# Side-chain replacements in a minibinder against a cyclophilin-like fold protein

The target is a bacterial cyclophilin-like fold protein.

Target sequence: MKIKITAGGRTLTATLEDNPTSRALMEKLPLTLPMMDLYGREMCYHFAEPLPTGMLTSKGYAVGDLAYWPPRHSLVILYRQNGEHFERQHMGHIDSGVGLFEGIGDTEVLFETAE

Starting binder sequence: QRIRLDAAGRRALRNARNLVRELERGGRKATAEDAASFRRNLARIYRFFAENGAAREAEEVGYFLERMLYNEYPVAALRSTVEALERRVERPQ

Here is the predicted structure of the unmutated complex.
Amino acid sequence: MKIKITAGGRTLTATLEDNPTSRALMEKLPLTLPMMDLYGREMCYHFAEPLPTGMLTSKGYAVGDLAYWPPRHSLVILYRQNGEHFERQHMGHIDSGVGLFEGIGDTEVLFETAE
Amino acid sequence: QRIRLDAAGRRALRNARNLVRELERGGRKATAEDAASFRRNLARIYRFFAENGAAREAEEVGYFLERMLYNEYPVAALRSTVEALERRVERPQ
Repeated sequence: MKIKITAGGRTLTATLEDNPTSRALMEKLPLTLPMMDLYGREMCYHFAEPLPTGMLTSKGYAVGDLAYWPPRHSLVILYRQNGEHFERQHMGHIDSGVGLFEGIGDTEVLFETAE
Repeated sequence: QRIRLDAAGRRALRNARNLVRELERGGRKATAEDAASFRRNLARIYRFFAENGAAREAEEVGYFLERMLYNEYPVAALRSTVEALERRVERPQ
């Protein structure tokens, strides 16, 4: 499954894996989400209600990963490596250009299906 | 704009920064006691933000504090959090 992610006037593509969380996100698109730029490492949005999850992982993440952190219903874009391991649903990966988020600050992020 | 911490909050931030410096210079991992100390200092700062209307800053610190309950404490994660706090507050003279 492919999506487009637009922030700061630039559009990136991401490839989502087929799992319950990614499917739930796809059903909600298009979404414009007010995302917080947290501690120089991730963009984060907390859904009001939890998304369904499949198999969670605590293994290390790659820069560019999209994930869902269940405790706060958080969709996250992991744009910088800091060595953290946290239990999450891996959702997919931004194909290229995730570095646009470095220094971007809190901003709206548009998520759309890509055909 | 930058937030002025009270004296206790400034001390807590200095303690958190000093721990990061010690871990980096020593090339070592945080122990459970180091992590507990870091969390106590951040909790003090969290309370200040929450009590003084700094909701966005409180959310960021609170999110990291909650994330720490589930994670190992790599020094880079601790450093990133301290740096984020330092960008939100006035530096002492």

Every structure and outcome here comes from computational prediction, and none is a laboratory measurement.

## 1. Y70E

In the starting design, the first parent, Tyr70 of binder helix 3 rests against the target's Trp69 and Pro71. What happens when glutamate takes its place?

Result: Predicted binding is stronger, and this variant becomes the parent. Glu70 still touches Trp69 and now hydrogen-bonds to it and to the backbone of target Glu87. Nearby, binder Asn71 gains a hydrogen bond to the backbone of target His85, although binder Arg67 loses its salt bridge to target Glu84. This site seems to reward a well-placed polar group more than an aromatic ring.

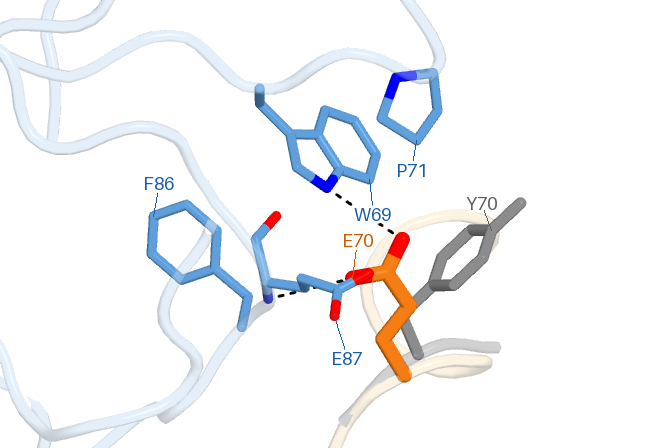
Y70E beside target Trp69, Pro71, Phe86 and Glu87, with the old side chain gray, the new one orange and target residues blue. Dashes in these pictures mark polar contacts in a single prediction; the text goes by what most predictions agree on, which may be fewer bonds.

## 2. S80D

Ser80, in binder helix 4, only grazes the target's Tyr39 and Asn82. How does aspartate compare?

Result: The replacement is computed to be favorable and is carried forward. Asp80 forms a salt bridge with target Arg80 and a hydrogen bond with Asn82, so the gain probably comes from setting a short acid beside a positive charge. Contacts also shift around target Glu84, which regains binder Arg67, picks up binder Tyr73 and releases binder Asn71.

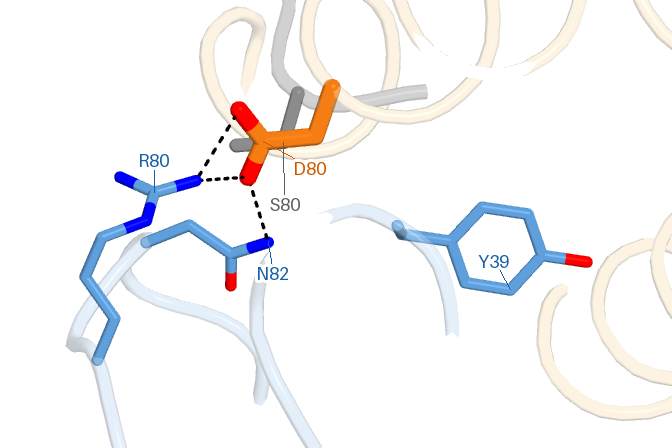
S80D with target Tyr39, Arg80 and Asn82.

## 3. V61T

Val61 of binder helix 3 makes only glancing contact with target Tyr39. Does threonine, similar in shape but polar, make a difference?

Result: Predicted binding is about the same, and the parent stays. Thr61 has no lasting contact with the target, and valine apparently had little to give up.

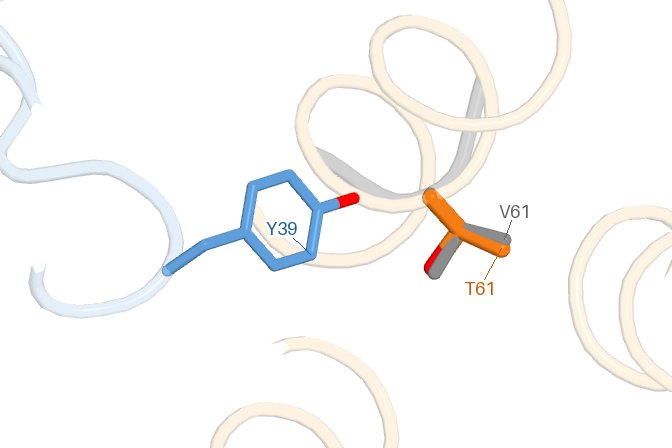
V61T near target Tyr39.

## 4. E60Q

Glu60 of binder helix 3 lies against target Leu38 and Tyr39 and hydrogen-bonds to the Tyr39 backbone. What follows from turning its acid into an amide?

Result: Predicted binding is weaker, so Glu60 is retained. Gln60 preserves the packing and a hydrogen bond from its own backbone to Tyr39, but the bond to the target's backbone disappears. A carboxylate is a stronger hydrogen-bond acceptor than an amide, which may explain why matching the shape is insufficient.

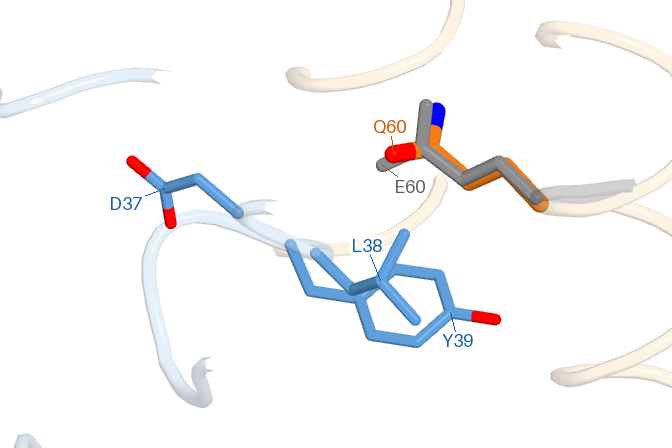
E60Q alongside target Asp37, Leu38 and Tyr39.

## 5. Y73F/D80E

Tyr73, in a binder loop, touches and hydrogen-bonds to target Glu84, while binder Asp80 pairs with target Arg80 and Asn82. What is the effect of removing the tyrosine's hydroxyl and lengthening the acid?

Result: The pair is computed to be unfavorable and is dropped. Phe73 has no stable hold on the target. Glu80 keeps the bond to Asn82 but moves its salt bridge from target Arg80 to Arg41, and binder Glu70 loses its bond to the backbone of target Glu87. Either the missing hydroxyl or the longer reach could be responsible.

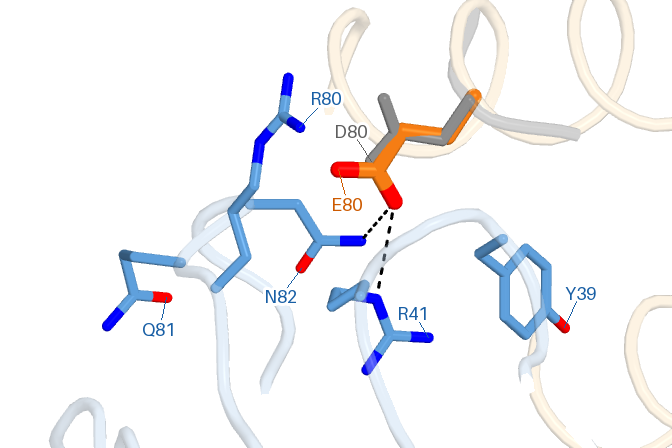
D80E among target Tyr39, Arg41, Arg80, Gln81 and Asn82.

## 6. A84S

Ala84 of binder helix 4 sits against target Tyr39. How does the site respond to the added hydroxyl of serine?

Result: The prediction hardly moves, and alanine stays. Ser84 meets Tyr39 as before without gaining a hydrogen bond, suggesting that either small side chain fits.

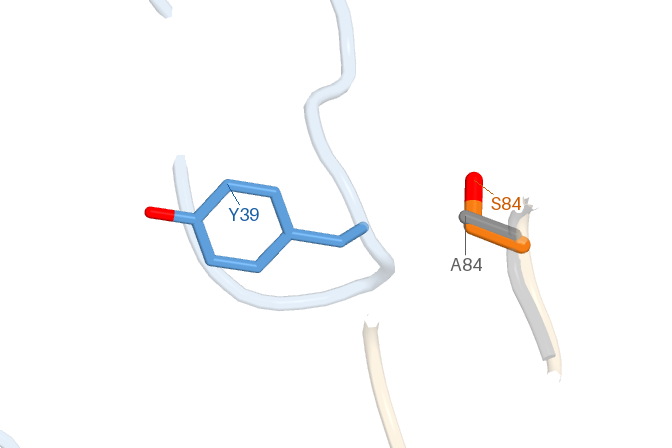
A84S next to target Tyr39.

## 7. F64M

Phe64 of binder helix 3 presses against target Tyr39, and its backbone hydrogen-bonds to the same residue. What does a flexible methionine do here?

Result: The replacement is computed to be neutral and is not adopted. Met64 still contacts Tyr39, though the backbone bond is absent. Hydrophobic contact seems sufficient, with or without a ring.

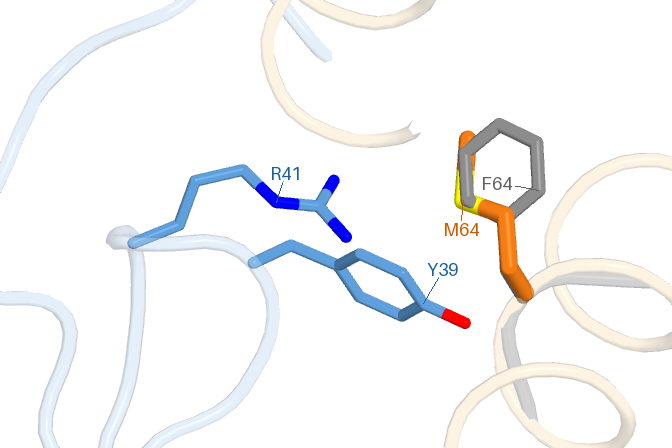
F64M with target Tyr39 and Arg41.

## 8. R67D/R88N

Arg67 of binder helix 3 forms salt bridges with target Glu42 and Glu84 and leans on target Trp69 and Phe86, while lying near the like charge of target Arg41. Arg88 of binder helix 4 just brushes target Asp106. How does the design fare with aspartate at 67 and asparagine at 88?

Result: Predicted binding is far weaker, and the parent stands. The variant cannot be placed reliably on the target, so there are no new contacts to interpret. Putting an acid between Glu42 and Glu84 plausibly turns attraction into repulsion, although R88N may contribute too.

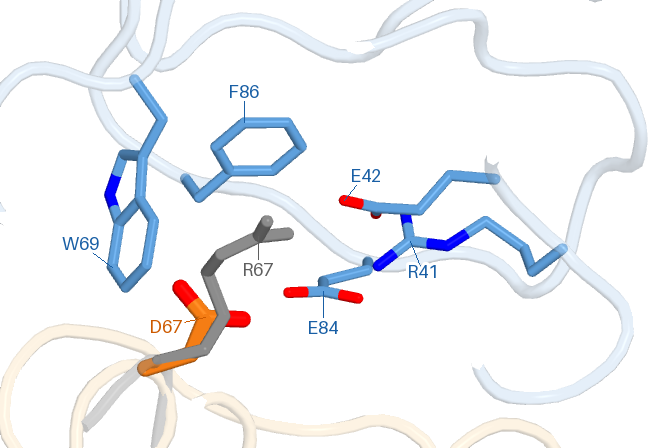
R67D, with the variant overlaid on the parent's pose, among target Arg41, Glu42, Trp69, Glu84 and Phe86.

## 9. R88H

What if binder Arg88, with its marginal contact to target Asp106, is replaced alone by histidine?

Result: There is no appreciable change in predicted binding, and Arg88 remains. His88 makes no persistent contact, so arginine looks dispensable here. Binder Tyr73 also lets go of target Glu84 without evident cost. These observations point toward R67D in variant 8 and D80E in variant 5, without isolating either.

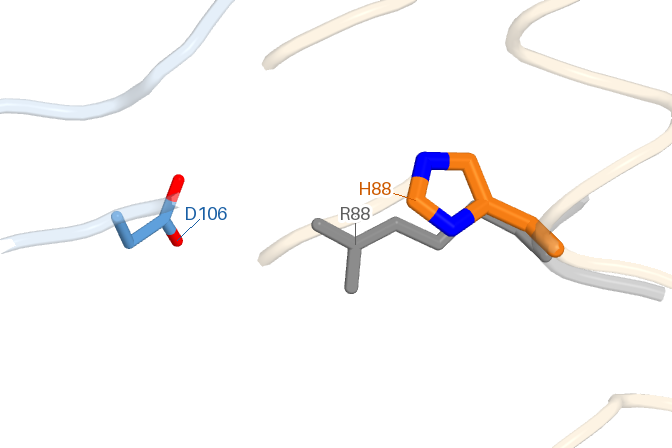
R88H near target Asp106.

## 10. E70Q

Binder Glu70 contacts target Trp69 and hydrogen-bonds both to it and to the backbone of target Glu87. How does uncharged glutamine compare?

Result: The two are computed to bind about equally, and the parent keeps Glu70. Gln70 loses the Glu87 bond but preserves the packing and hydrogen bond with Trp69. The benefit in variant 1 may therefore owe more to bonding with Trp69 than to negative charge.

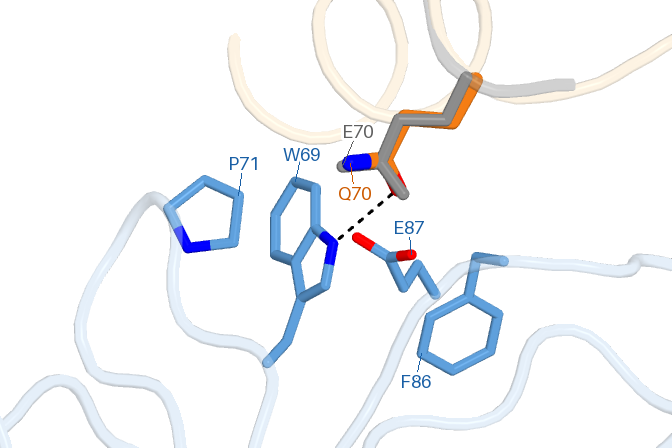
E70Q beside target Trp69, Pro71, Phe86 and Glu87.

## 11. A35R

Ala35 of binder helix 2 has no regular contact with the target. What does a long, positively charged arginine do in its place?

Result: Predicted binding is essentially unchanged, and the replacement is left out. Arg35 finds no partner on the target either, probably because it lies outside the binding face.

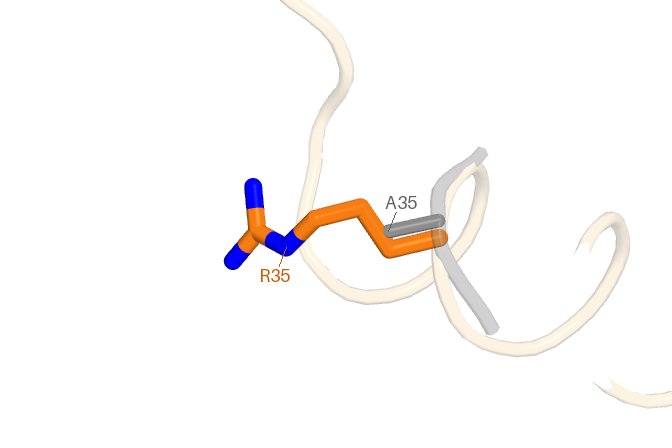
A35R, with no target residue close enough to be drawn.

## 12. R56L

Arg56 of binder helix 3 touches target Met36, hydrogen-bonds to the backbone of target Asp37 and forms a salt bridge with target Asp106. What happens with hydrophobic leucine?

Result: This is computed to be strongly unfavorable, so Arg56 stays. Leu56 keeps no consistent contact with the target. Binder Glu60 now sits near the like charge of Asp106 and loses its bond to the target's Tyr39 backbone, while binder Glu59 comes away from Met36. Arginine likely both anchors this part of the helix and offsets the neighboring negative charges.

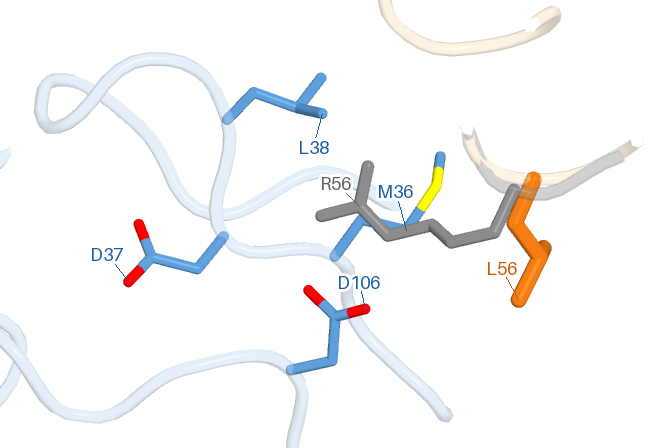
R56L with target Met36, Asp37, Leu38 and Asp106.

## 13. V61L/R67I

Binder Val61 skims target Tyr39, and binder Arg67 bridges target Glu42 and Glu84 while resting on Trp69 and Phe86. What comes of leucine at 61 together with isoleucine at 67?

Result: The variant has much weaker predicted binding and is discarded. Leu61 does not engage the target, and Ile67 retains the contacts with Trp69 and Phe86 but cannot form salt bridges. Since position 61 tolerates threonine and both variants lacking Arg67 fare badly, the lost positive charge is the likelier cause, though neither tests it alone.

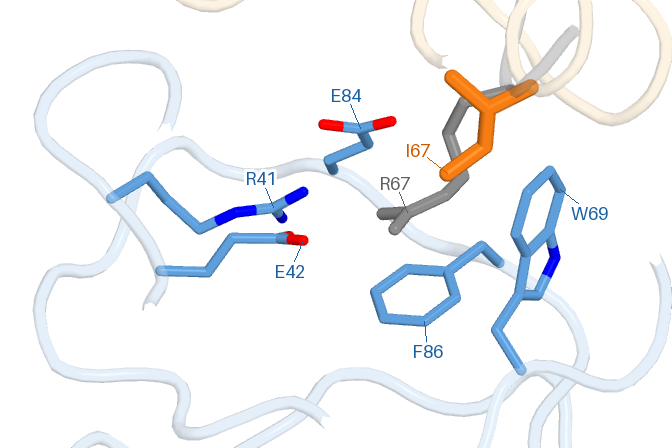
R67I among target Arg41, Glu42, Trp69, Glu84 and Phe86.

## 14. D80W

Binder Asp80 has a salt bridge to target Arg80 and a hydrogen bond to target Asn82. How does the large ring system of tryptophan compare?

Result: Predicted binding is weaker, and aspartate is kept. Trp80 spreads over target Arg41, Arg80, Gln81 and Asn82 but forms neither polar interaction. Broader contact apparently does not compensate on this polar patch.

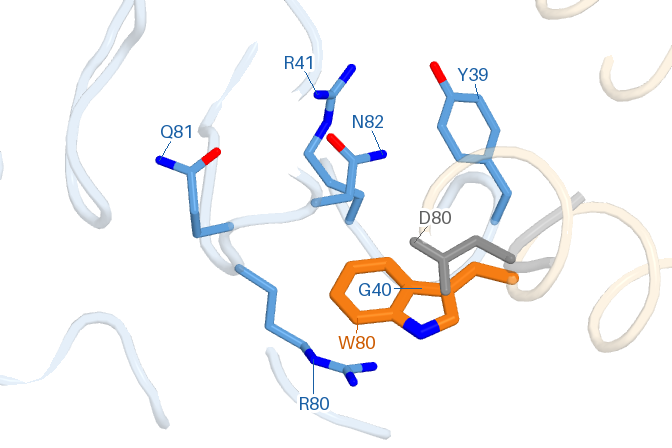
D80W with target Tyr39, Arg41, Arg80, Gln81 and Asn82.

## 15. Y46E/T81I

Tyr46 of binder helix 2 has no sustained target contact, while Thr81 of helix 4 lies against target Tyr39. What do glutamate at 46 and isoleucine at 81 do together?

Result: The combination is computed to be favorable and becomes the parent. Glu46 stays off the target, and Ile81 contacts Tyr39. Binder Met68 and Asn71 gain contact with target Glu84, binder Glu70 shifts its packing from target Trp69 to Phe86, and binder Glu59 loses a salt bridge to target Arg72. Isoleucine may suit the Tyr39 ring better than polar threonine does, but an indirect effect of Y46E cannot be excluded.

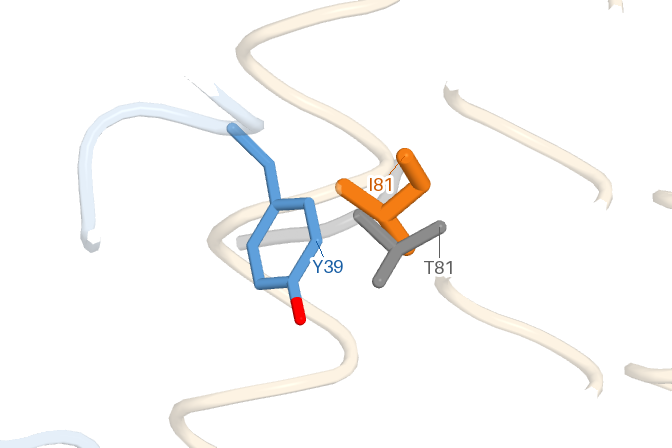
T81I next to target Tyr39.

## 16. E60V

Binder Glu60 still lies along target Leu38 and Tyr39 and bonds to the Tyr39 backbone. What is the effect of a short, branched valine?

Result: Predicted binding is far weaker, leaving the parent in place. Val60 reaches only Leu38, and several contacts with target Glu84 and Phe86 disappear as well. Like glutamine, valine forfeits the bond to the target's backbone. It also loses the Tyr39 packing and is less suited to a helix, which may account for the larger penalty.

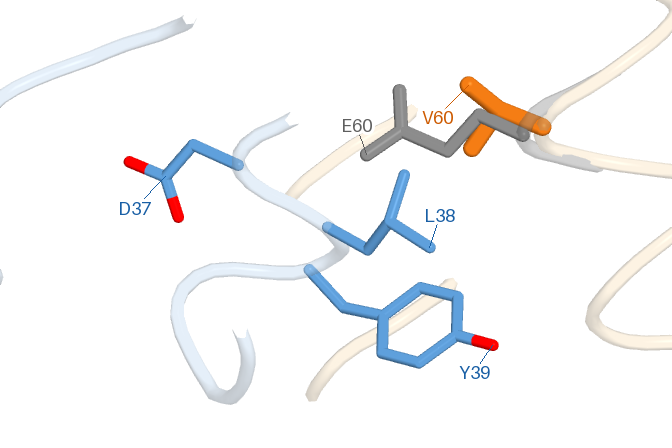
E60V alongside target Asp37, Leu38 and Tyr39.

## 17. A77L

Ala77 of binder helix 4 touches target Glu84. What does the extra bulk of leucine do?

Result: The replacement is computed to be neutral, and Ala77 is retained. Leu77 reaches target Asn82 as well as Glu84, while binder Met68 loses Glu84 and binder Glu70 loses target Phe86. The gains and losses may simply cancel.

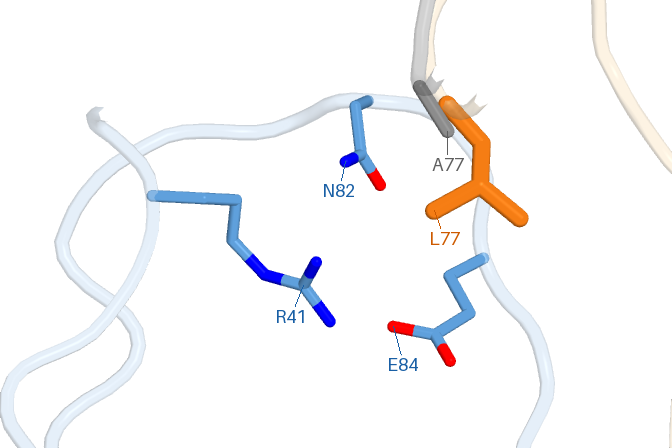
A77L with target Arg41, Asn82 and Glu84.

## The final design and what the target favors

The best design is variant 15, which carries Y46E/Y70E/S80D/T81I. Its predicted binding is far stronger than that of the start, and its interface is modelled with confidence.

Final binder sequence: QRIRLDAAGRRALRNARNLVRELERGGRKATAEDAASFRRNLARIERFFAENGAAREAEEVGYFLERMLENEYPVAALRDIVEALERRVERPQ

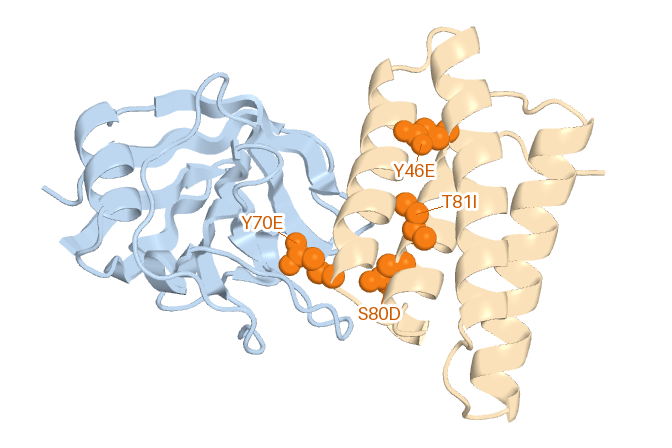
The whole final complex, with the target pale blue, the binder pale orange and the side chains that differ from the start as orange spheres.

The predictions favor specific polar side chains along binder helix 3: arginine at 56 for target Asp37 and Asp106, glutamate at 60 for the target's Tyr39 backbone, and probably arginine at 67 for target Glu42 and Glu84. At 70, either glutamate or glutamine supplies a hydrogen bond to target Trp69. Binder Tyr63 and Glu66 also lie against target Trp69 and Arg72, though no variant tests them.

On binder helix 4, the predictions favor aspartate at 80, facing target Arg80 and Asn82. Around target Tyr39, they are consistent with hydrophobic binder residues at 64 and 81 and a small one at 84. The single replacements tried at binder positions 35, 61, 77 and 88 make little difference.

The predictions argue against trading the binder's charged residues at 56, 60, 67 or 80 for hydrophobic ones, neutralizing Glu60, and probably reversing the charge at 67 or lengthening Asp80. At these positions, packing alone does not appear to substitute for a well-placed salt bridge or hydrogen bond.